# Changes to a minibinder against a bacterial SnoaL-like domain-containing protein

Target sequence: MALKDTAQELQNLIFSGQLLEGFDKFYHPDVVMQENFEEPRQGKAYNREYEEKFLSSLEGFHGGKVTNLAVDEEKQVVFVESWMDVTIKDVGRVKMGQVAAQQWQDGQIIHERFYHA

Starting minibinder: SAAAAGAAIVSRRILIRAVVPAIRRALRQVRRAIREHGEGSPEDREAEAALQRLFRLLFNFLYPLEEPPEDRSVEEIEAFADSQ

A model of the two together, with the target as the first chain:
């Protein structure tokens, strides 16, 4: 299966309300995740708990989608541009846009960096 | 739940940056409630409860594997938010 198809499957799971299923299936146990050039977050368990805390904070979903997905098959890198418009409990409405740069290895993400303003 | 539908794997930093101003607004609400209704009033207790919920939310984003501490003072919460 080509990396583009696998990467698209992950995005389909995420945006159909199966974020944790997609995370469990496609993220490596030792994955590193980070924001821009800030301190990285080591490990699937740590990052899964963050995603659970984020999901539990959601009060509303007003829109979101992947706008562009690009793949370097030779380097096994995926770039995902997306936006999301949500309400977070006690915080209010937050609109987010990002590009996720993902390094894949053997069908799993081993590093992800989110670029955003 | 409907809230979970369509959610992306999301930049933690964007969320943290949204919570900090919310904490500052809640701090102002606590101070206003005390000024207008008195310390320990129902209005003060409600405003302080909202501040505690926001503190726990920020803590959960920063330290997802840890339990948020309970009963942080207004001053402690303000210092915590200011360090972010």

The structures and effects on binding described here are a computer model's plausible guesses, and none was measured.

## Step 1: R12Q and N60D

The main effect of R12Q with N60D was to strengthen the predicted interaction with the target. R12, in the binder's first helix, had held a positive charge close to the target's R41. Glutamine hydrogen-bonded to that arginine and kept the bonds to the target's E35, Y46 and Y50. D60, in the second helix, lay against the target's K53 as asparagine had, but now with a complementary charge. Either change could have helped, and both were carried forward.

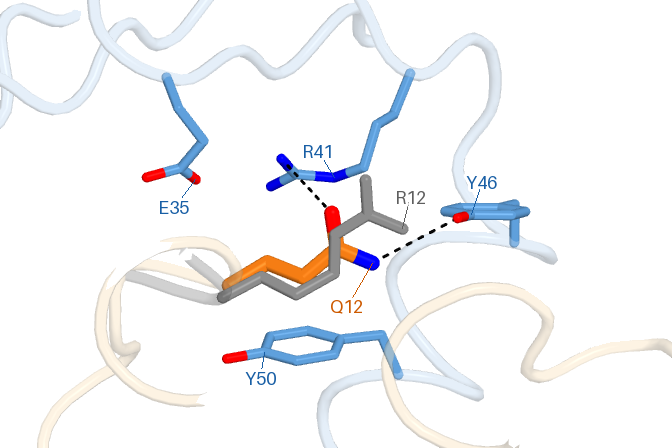
R12Q beside the target's E35, R41, Y46 and Y50, with the old side chain gray, the new one orange and target residues blue. Only one of the repeated predictions is pictured each time, with dashes for its possible hydrogen bonds; the text follows the consensus of the predictions, so the two can differ.

## Step 2: R13V and L54E

In the R13V and L54E variant, predicted recognition of the target was far poorer, and both changes were dropped. The model could not place this binder reliably. R13 had formed a salt bridge with the target's E38, which valine cannot do. L54, in the second helix, had rested against the target's D90, so a glutamate there may have been repelled.

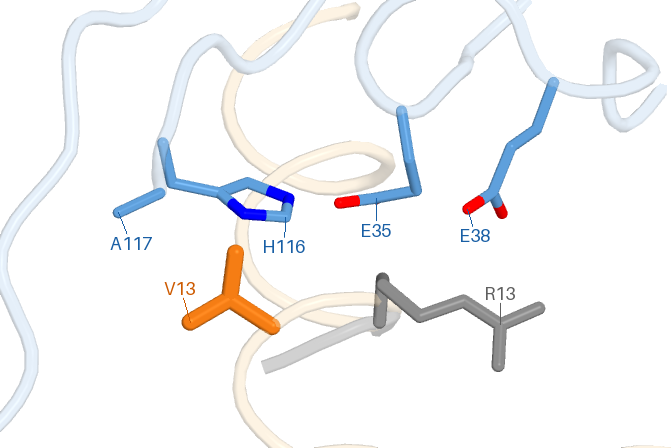
R13V near the target's E35, E38 and H116, with the variant laid onto the earlier design's pose.

## Step 3: S11K and I14H

The form with S11K and I14H was predicted to perform far worse than the best design so far and was set aside. S11, just before the first helix, had hydrogen-bonded to the target's E35 and H116 and, through a backbone bond, to Q98. Lysine lost these bonds, suggesting that the site suits a small polar group. H14 stayed against the target's M96 and H116 and added a bond to the G97 backbone, which did not rescue the pair.

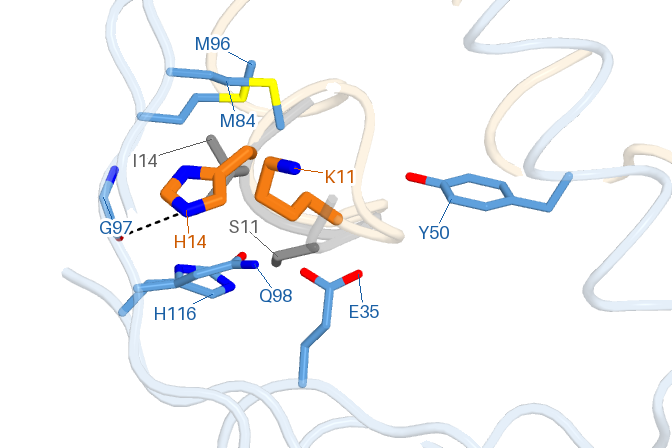
S11K and I14H among the target's E35, M96, G97, Q98 and H116.

## Step 4: I14L and L62A

With I14L and L62A, predicted binding improved, and both changes were kept. L14 met the same target residues as isoleucine, M96 and H116, perhaps fitting them better with its branch farther from the backbone. At the end of the second helix, A62 only grazed the target's Y46, where L62 had made a backbone hydrogen bond. Elsewhere, the binder's A4 gained a backbone bond to the target's G17, and its V19 regained a contact with the target's V91. The contacts did not reveal which change mattered.

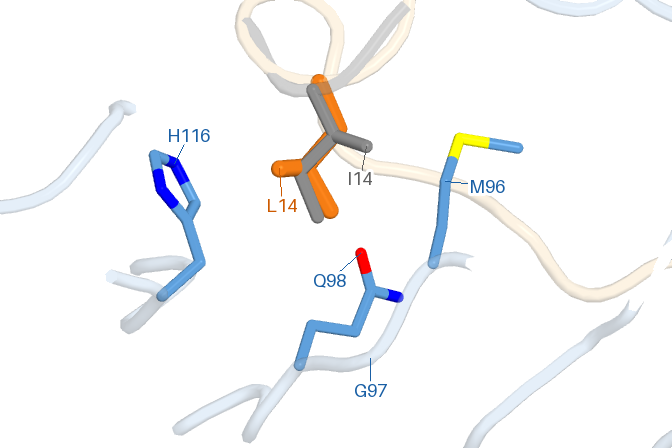
I14L beside the target's M96, G97, Q98 and H116.

## Step 5: G6M and A18L

G6M with A18L greatly weakened the predicted interaction, so neither was kept. Both small residues had made only light contact. M6, in the binder's N-terminal loop, now pressed against the target's F15 and F61, while L18, in the first helix, reached the target's V94 and M96. Such hydrophobic contacts often help, but the bond from the binder's A4 to the target's G17 disappeared, and the extra bulk may have disturbed the fit.

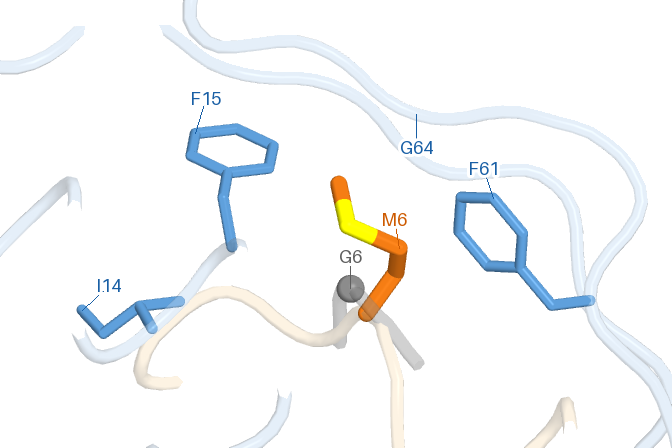
G6M beside the target's I14, F15 and F61.

## Step 6: V19E and L65I

In the variant carrying V19E and L65I, modelled recognition was far poorer, and the pair was discarded. No dependable binding arrangement emerged. V19 had made a hydrophobic contact with the target's V91, an unpromising neighbor for a charged glutamate. L65, in the loop after the second helix, had lain against the target's Y46 and E49, where isoleucine would have changed the shape without changing the chemistry.

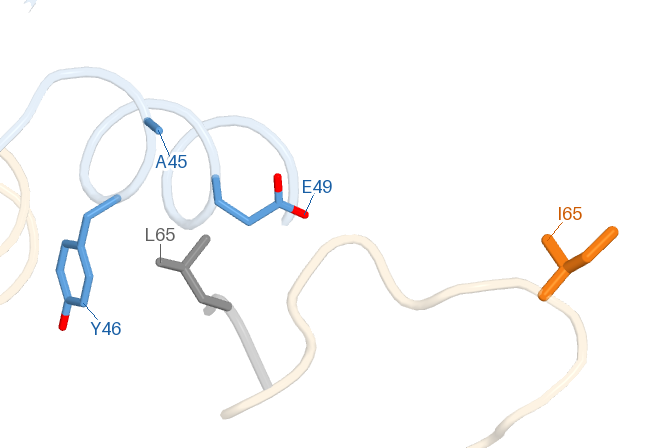
L65I near the target's A45, Y46 and E49, with the variant laid onto the earlier design's pose.

## Step 7: A62V and L65I

The A62V and L65I form was predicted to do worse against the target than the best design so far, which stayed in place. V62 brushed the target's Y46 as alanine had, and I65 still met its Y46 and E49. However, the binder's Q12 lost its bond to Y46, and its A4 lost the bond to the target's G17. Side chains branched next to the backbone may have fitted this region poorly. Because L65I allowed a defined pose here, V19E looked the likelier source of the disruption in step 6.

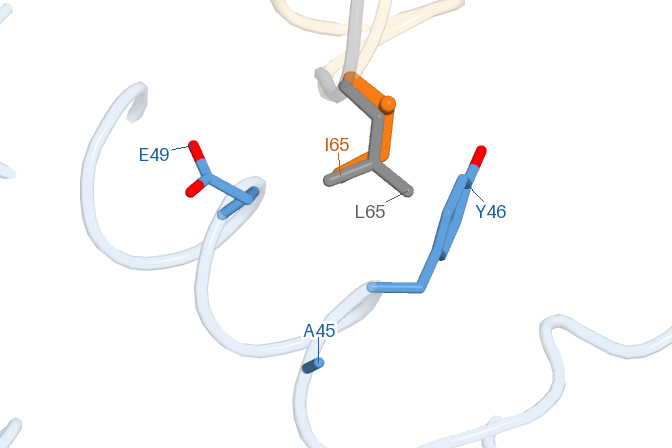
L65I beside the target's A45, Y46 and E49.

## Step 8: A7G and L15V

With A7G and L15V, predicted binding held about level, and the best design so far was retained. Position 7 made only glancing contacts with the target's hydrophobic residues, with or without its methyl group. V15, in the first helix, kept leucine's contacts with the target's F54 and M96 but no longer reached Y50. A smaller aliphatic residue seemed tolerable there, at least alongside G7.

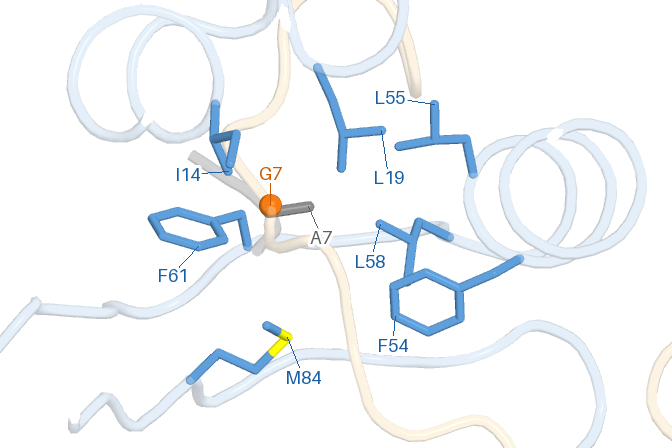
A7G near the target's I14, L19, F54, F61 and M84.

## Step 9: L15M and F61M

L15M with F61M weakened the predicted interaction and was not adopted. M15 traded contact with the target's Y50 for I88, keeping F54 and M96. M61, in the second helix, kept the phenylalanine's contacts with the target's K53 and F54 and added Y50. Coverage remained similar, so the contacts explained little, although flexible methionines may cost more to hold in place than the residues they replaced.

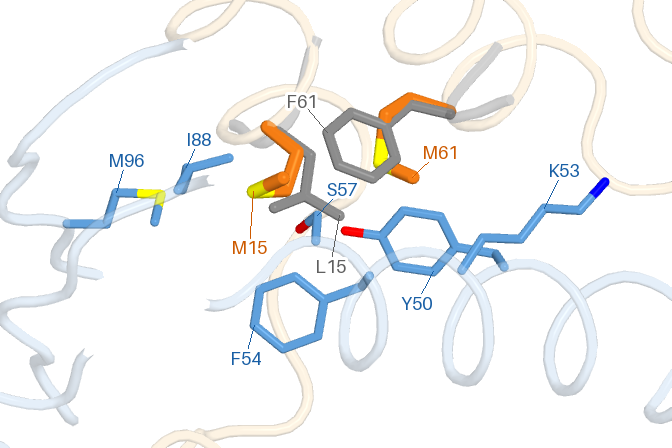
L15M and F61M among the target's Y50, K53, F54, I88 and M96.

## Step 10: V10Y and R17I

In the V10Y and R17I variant, computed recognition was much poorer, and both changes were dropped. V10, in the N-terminal loop, had nestled against the target's F54 and M84, with backbone bonds to Y50 and E51. Tyrosine lost those bonds and lay against the target's M84, M96 and Q98, hydrogen-bonding to S82. Its ring may have displaced the loop. I17 could not replace the arginine's hydrogen bond to the backbone of the target's A117.

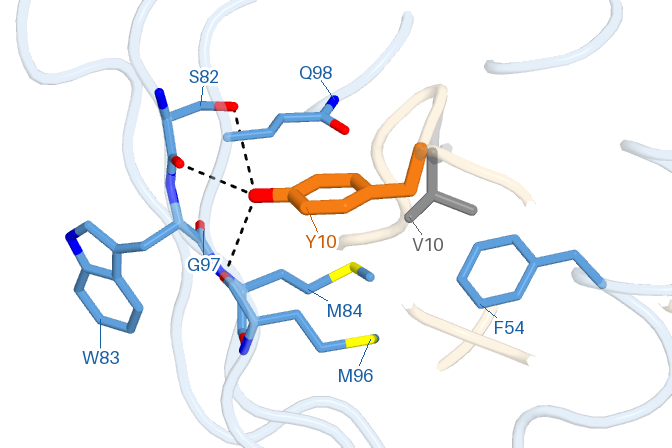
V10Y among the target's F54, S82, M84, M96 and Q98.

## Step 11: V10W and R13N

The form with V10W and R13N was predicted to perform far below the best design so far and was left behind. W10 spread across the target's F54, W83, M84 and M96 through Q98, but lost the backbone bond to E51. N13 reduced the salt bridge with the target's E38 to a neutral hydrogen bond and lost contact with H116. The broader hydrophobic contact apparently did not make up for these losses.

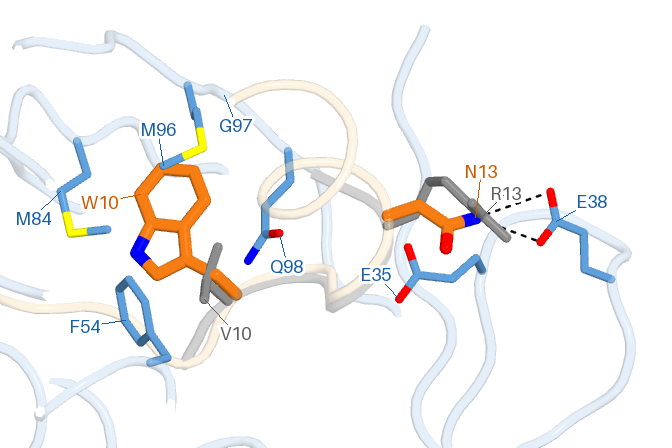
V10W and R13N with the target's E35, E38, F54, M84 and M96.

## Step 12: V10T and L65Y

With V10T and L65Y, predicted binding worsened sharply, and neither change was kept. Threonine is about the size of valine, but it brought a hydroxyl among the target's hydrophobic F54, M84 and M96, and the backbone bond to E51 was lost. Y65 met the target's Y46 and E49 as leucine had, while the binder's Q12 lost its bond to Y46. Polarity at 10, bulk at 65, or both may have been costly.

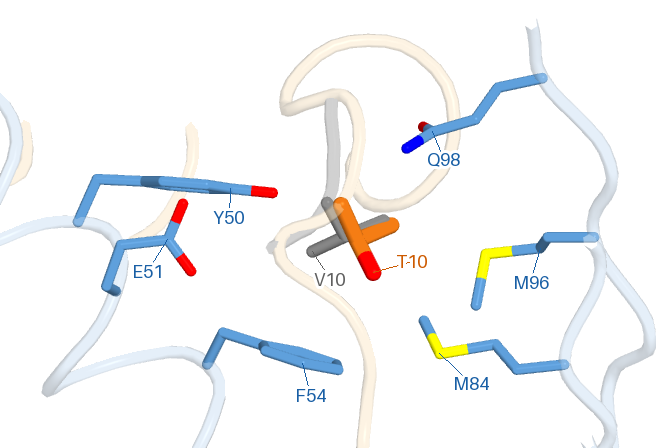
V10T among the target's Y50, E51, F54, M84 and M96.

## Step 13: A8G and A50L

A8G with A50L strengthened the predicted interaction, and this variant became the best design so far. G8 gave up alanine's firm contact with the target's M84 and only skimmed the surrounding residues, perhaps letting the loop settle more easily. In the second helix, L50 reached the target's D90, whereas alanine had made no lasting contact. Leucine cannot pair with that charge, so any benefit probably came from added surface contact. Neither change was tested alone.

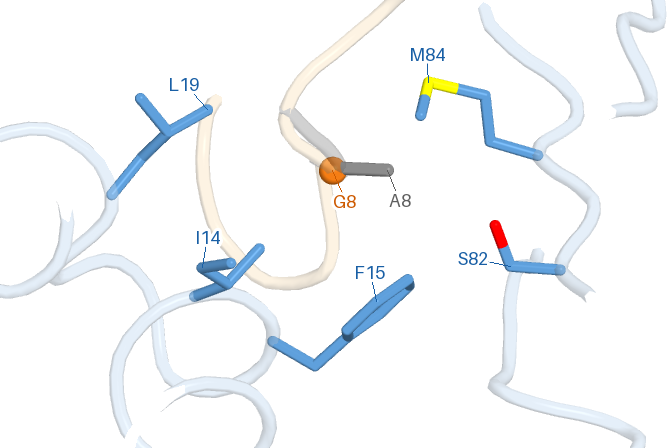
A8G near the target's I14, F15, L19 and M84.

## Step 14: A18E and D60N

In the A18E and D60N variant, predicted recognition was far poorer, and the pair was discarded. The binder adopted a different pose. Position 18 left the target's V94 for F79, A101 and Y115, while position 60 lost its salt bridge with the target's K53 and ended up loosely beside E81. Adding a charge at a hydrophobic contact and removing a paired one could each have undermined the earlier pose.

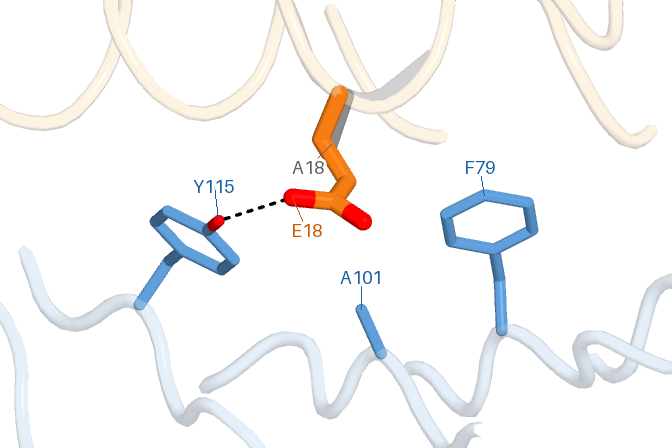
A18E near the target's F79, A101 and Y115, with the old binder laid onto the new pose.

## Step 15: G6W and Q12A

The G6W and Q12A form was predicted to fare far worse than the best design so far and was not kept. W6 leaned against the target's F15 and F61, as methionine had in step 5, again hinting that bulk there was unhelpful. A12 still made backbone bonds to the target but lacked glutamine's hydrogen bonds to R41 and Y46, probably leaving that polar patch less well satisfied.

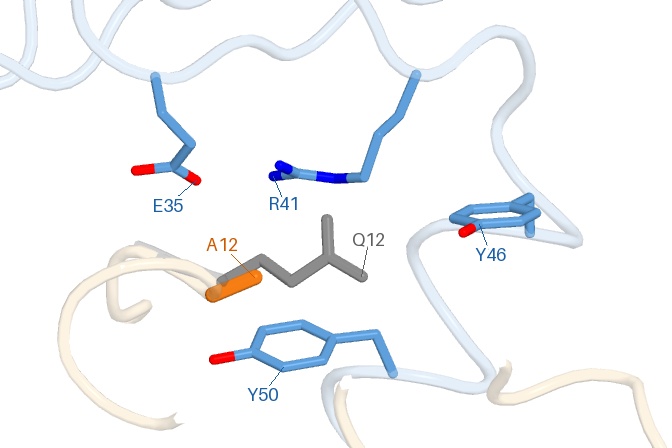
Q12A beside the target's E35, R41, Y46 and Y50.

## Step 16: A4G and A18R

With A4G and A18R, modelled binding worsened, and both changes were dropped. Position 4 remained in light contact with the target's G17, L55 and L58. R18 lay along the target's V94 and M96 and bonded to the K95 backbone, but the binder's R25 and L54 both lost hold of the target's V91. The long side chain may have shifted the helices away from that residue.

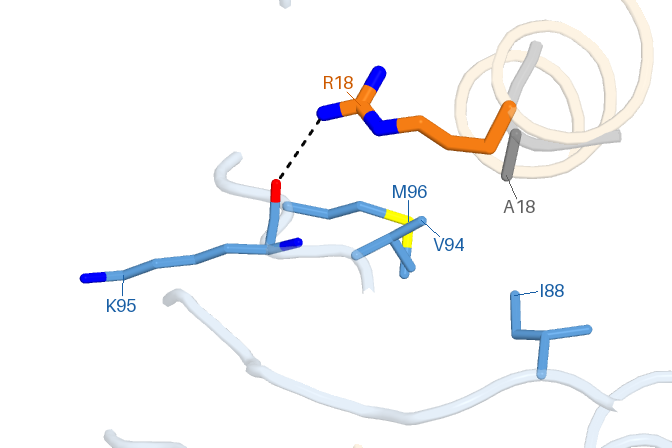
A18R beside the target's I88, V94, K95 and M96.

## Step 17: A18G and L65K

A18G with L65K greatly weakened the predicted interaction and was set aside. G18 lost alanine's close contact with the target's V94, and glycine also tends to destabilize helices. K65 lay against the target's Y46 and E49 without forming a salt bridge. Nearby, bonds from the binder's Q12 and P64 to the target's Y46 and K53, respectively, were lost.

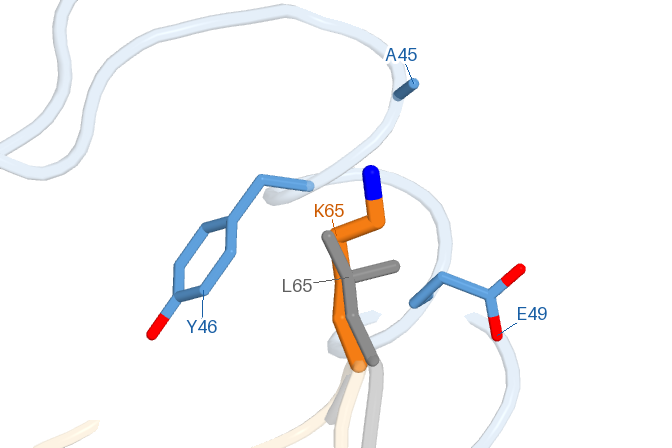
L65K beside the target's A45, Y46 and E49.

## Step 18: V10G and L15Y

In the V10G and L15Y variant, computed recognition was much poorer, so the best design so far stood. G10 lost both valine's contacts with the target's F54, M84 and M96 and the backbone bonds to Y50 and E51. Y15 kept the target's F54 but exchanged Y50 and M96 for S57 and I88. Together they probably left the central hydrophobic site poorly filled.

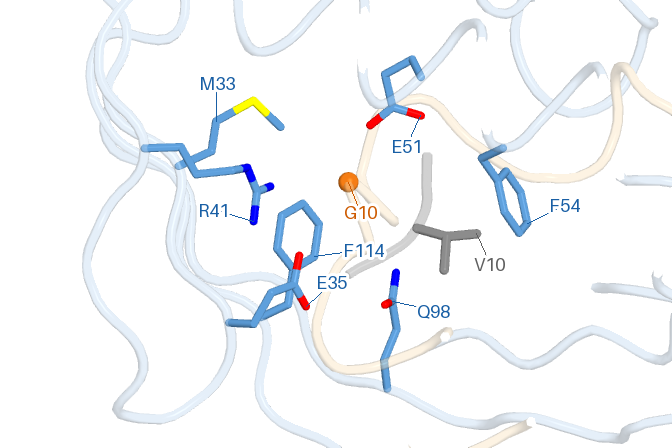
V10G near the target's E51, F54, Q98 and F114.

## Step 19: R17F and F61Q

The form with R17F and F61Q was predicted to perform far worse than the best design so far and was not adopted. F17, like I17 earlier, could not hydrogen-bond to the target's A117. Polar Q61 only grazed the target's K53 and F54, against which the phenyl ring had rested. The binder's V10 and Q12 also lost hydrogen bonds, suggesting a wider loosening.

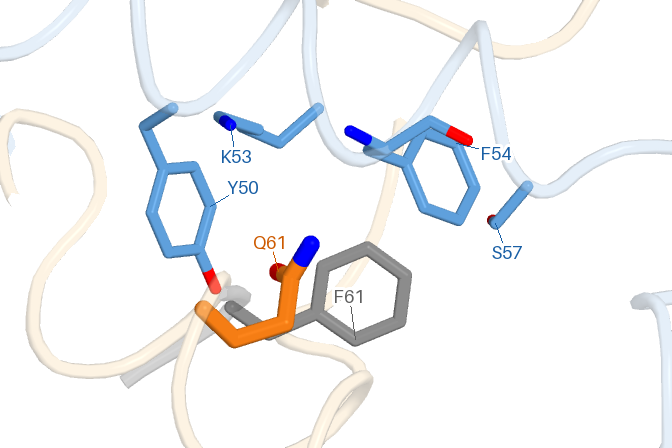
F61Q beside the target's Y50, K53, F54 and S57.

## The final design

The best design overall came from step 13 and carried A8G, R12Q, I14L, A50L, N60D and L62A. It was predicted to bind far better than the starting design, with a confidently modelled interface.

Final sequence: SAAAAGAGIVSQRLLIRAVVPAIRRALRQVRRAIREHGEGSPEDREAEALLQRLFRLLFDFAYPLEEPPEDRSVEEIEAFADSQ

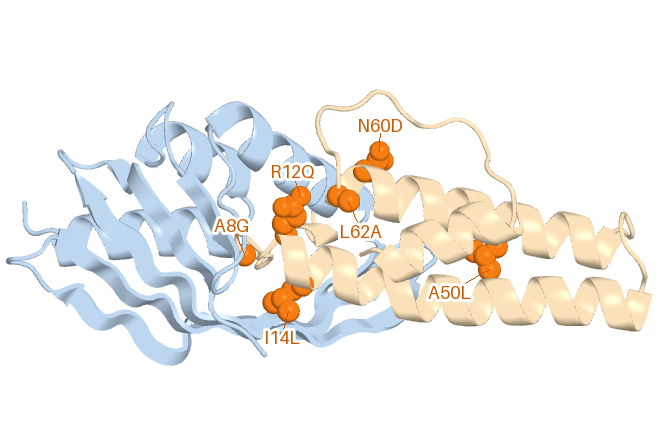
The final complex, with the target pale blue, the binder pale orange and side chains that differ from the start as orange spheres.

## What this target wants from a binder

Because changes came in pairs, preferences at single positions are inferences. The predictions favored an interface centered on binder residues 9 to 15. I9 lay among the target's I14, L19, F23 and Y27, while V10, L14 and L15 covered the region around its F54, M84 and M96. Medium-sized aliphatic side chains suited this surface, and every variant with a larger, smaller or more polar residue at 10 fell far behind.

Around that core, the predictions favored specific polar partners: serine at 11 for the target's E35 and H116, neutral glutamine at 12 for R41 and Y46, arginines at 13 and 17 for E38 and the A117 backbone, and aspartate at 60 for K53. They also favored glycine at 6 and 8, alanine at 18 and 62, valine at 19, leucine at 50, 54 and 65, and phenylalanine at 61.

The models argued against bulk at binder positions 6, 10 and 18, acidic residues at 18, 19 and 54, and removal of the polar anchors. Extra contacts from a larger side chain often came with lost hydrogen bonds and poorer predicted binding.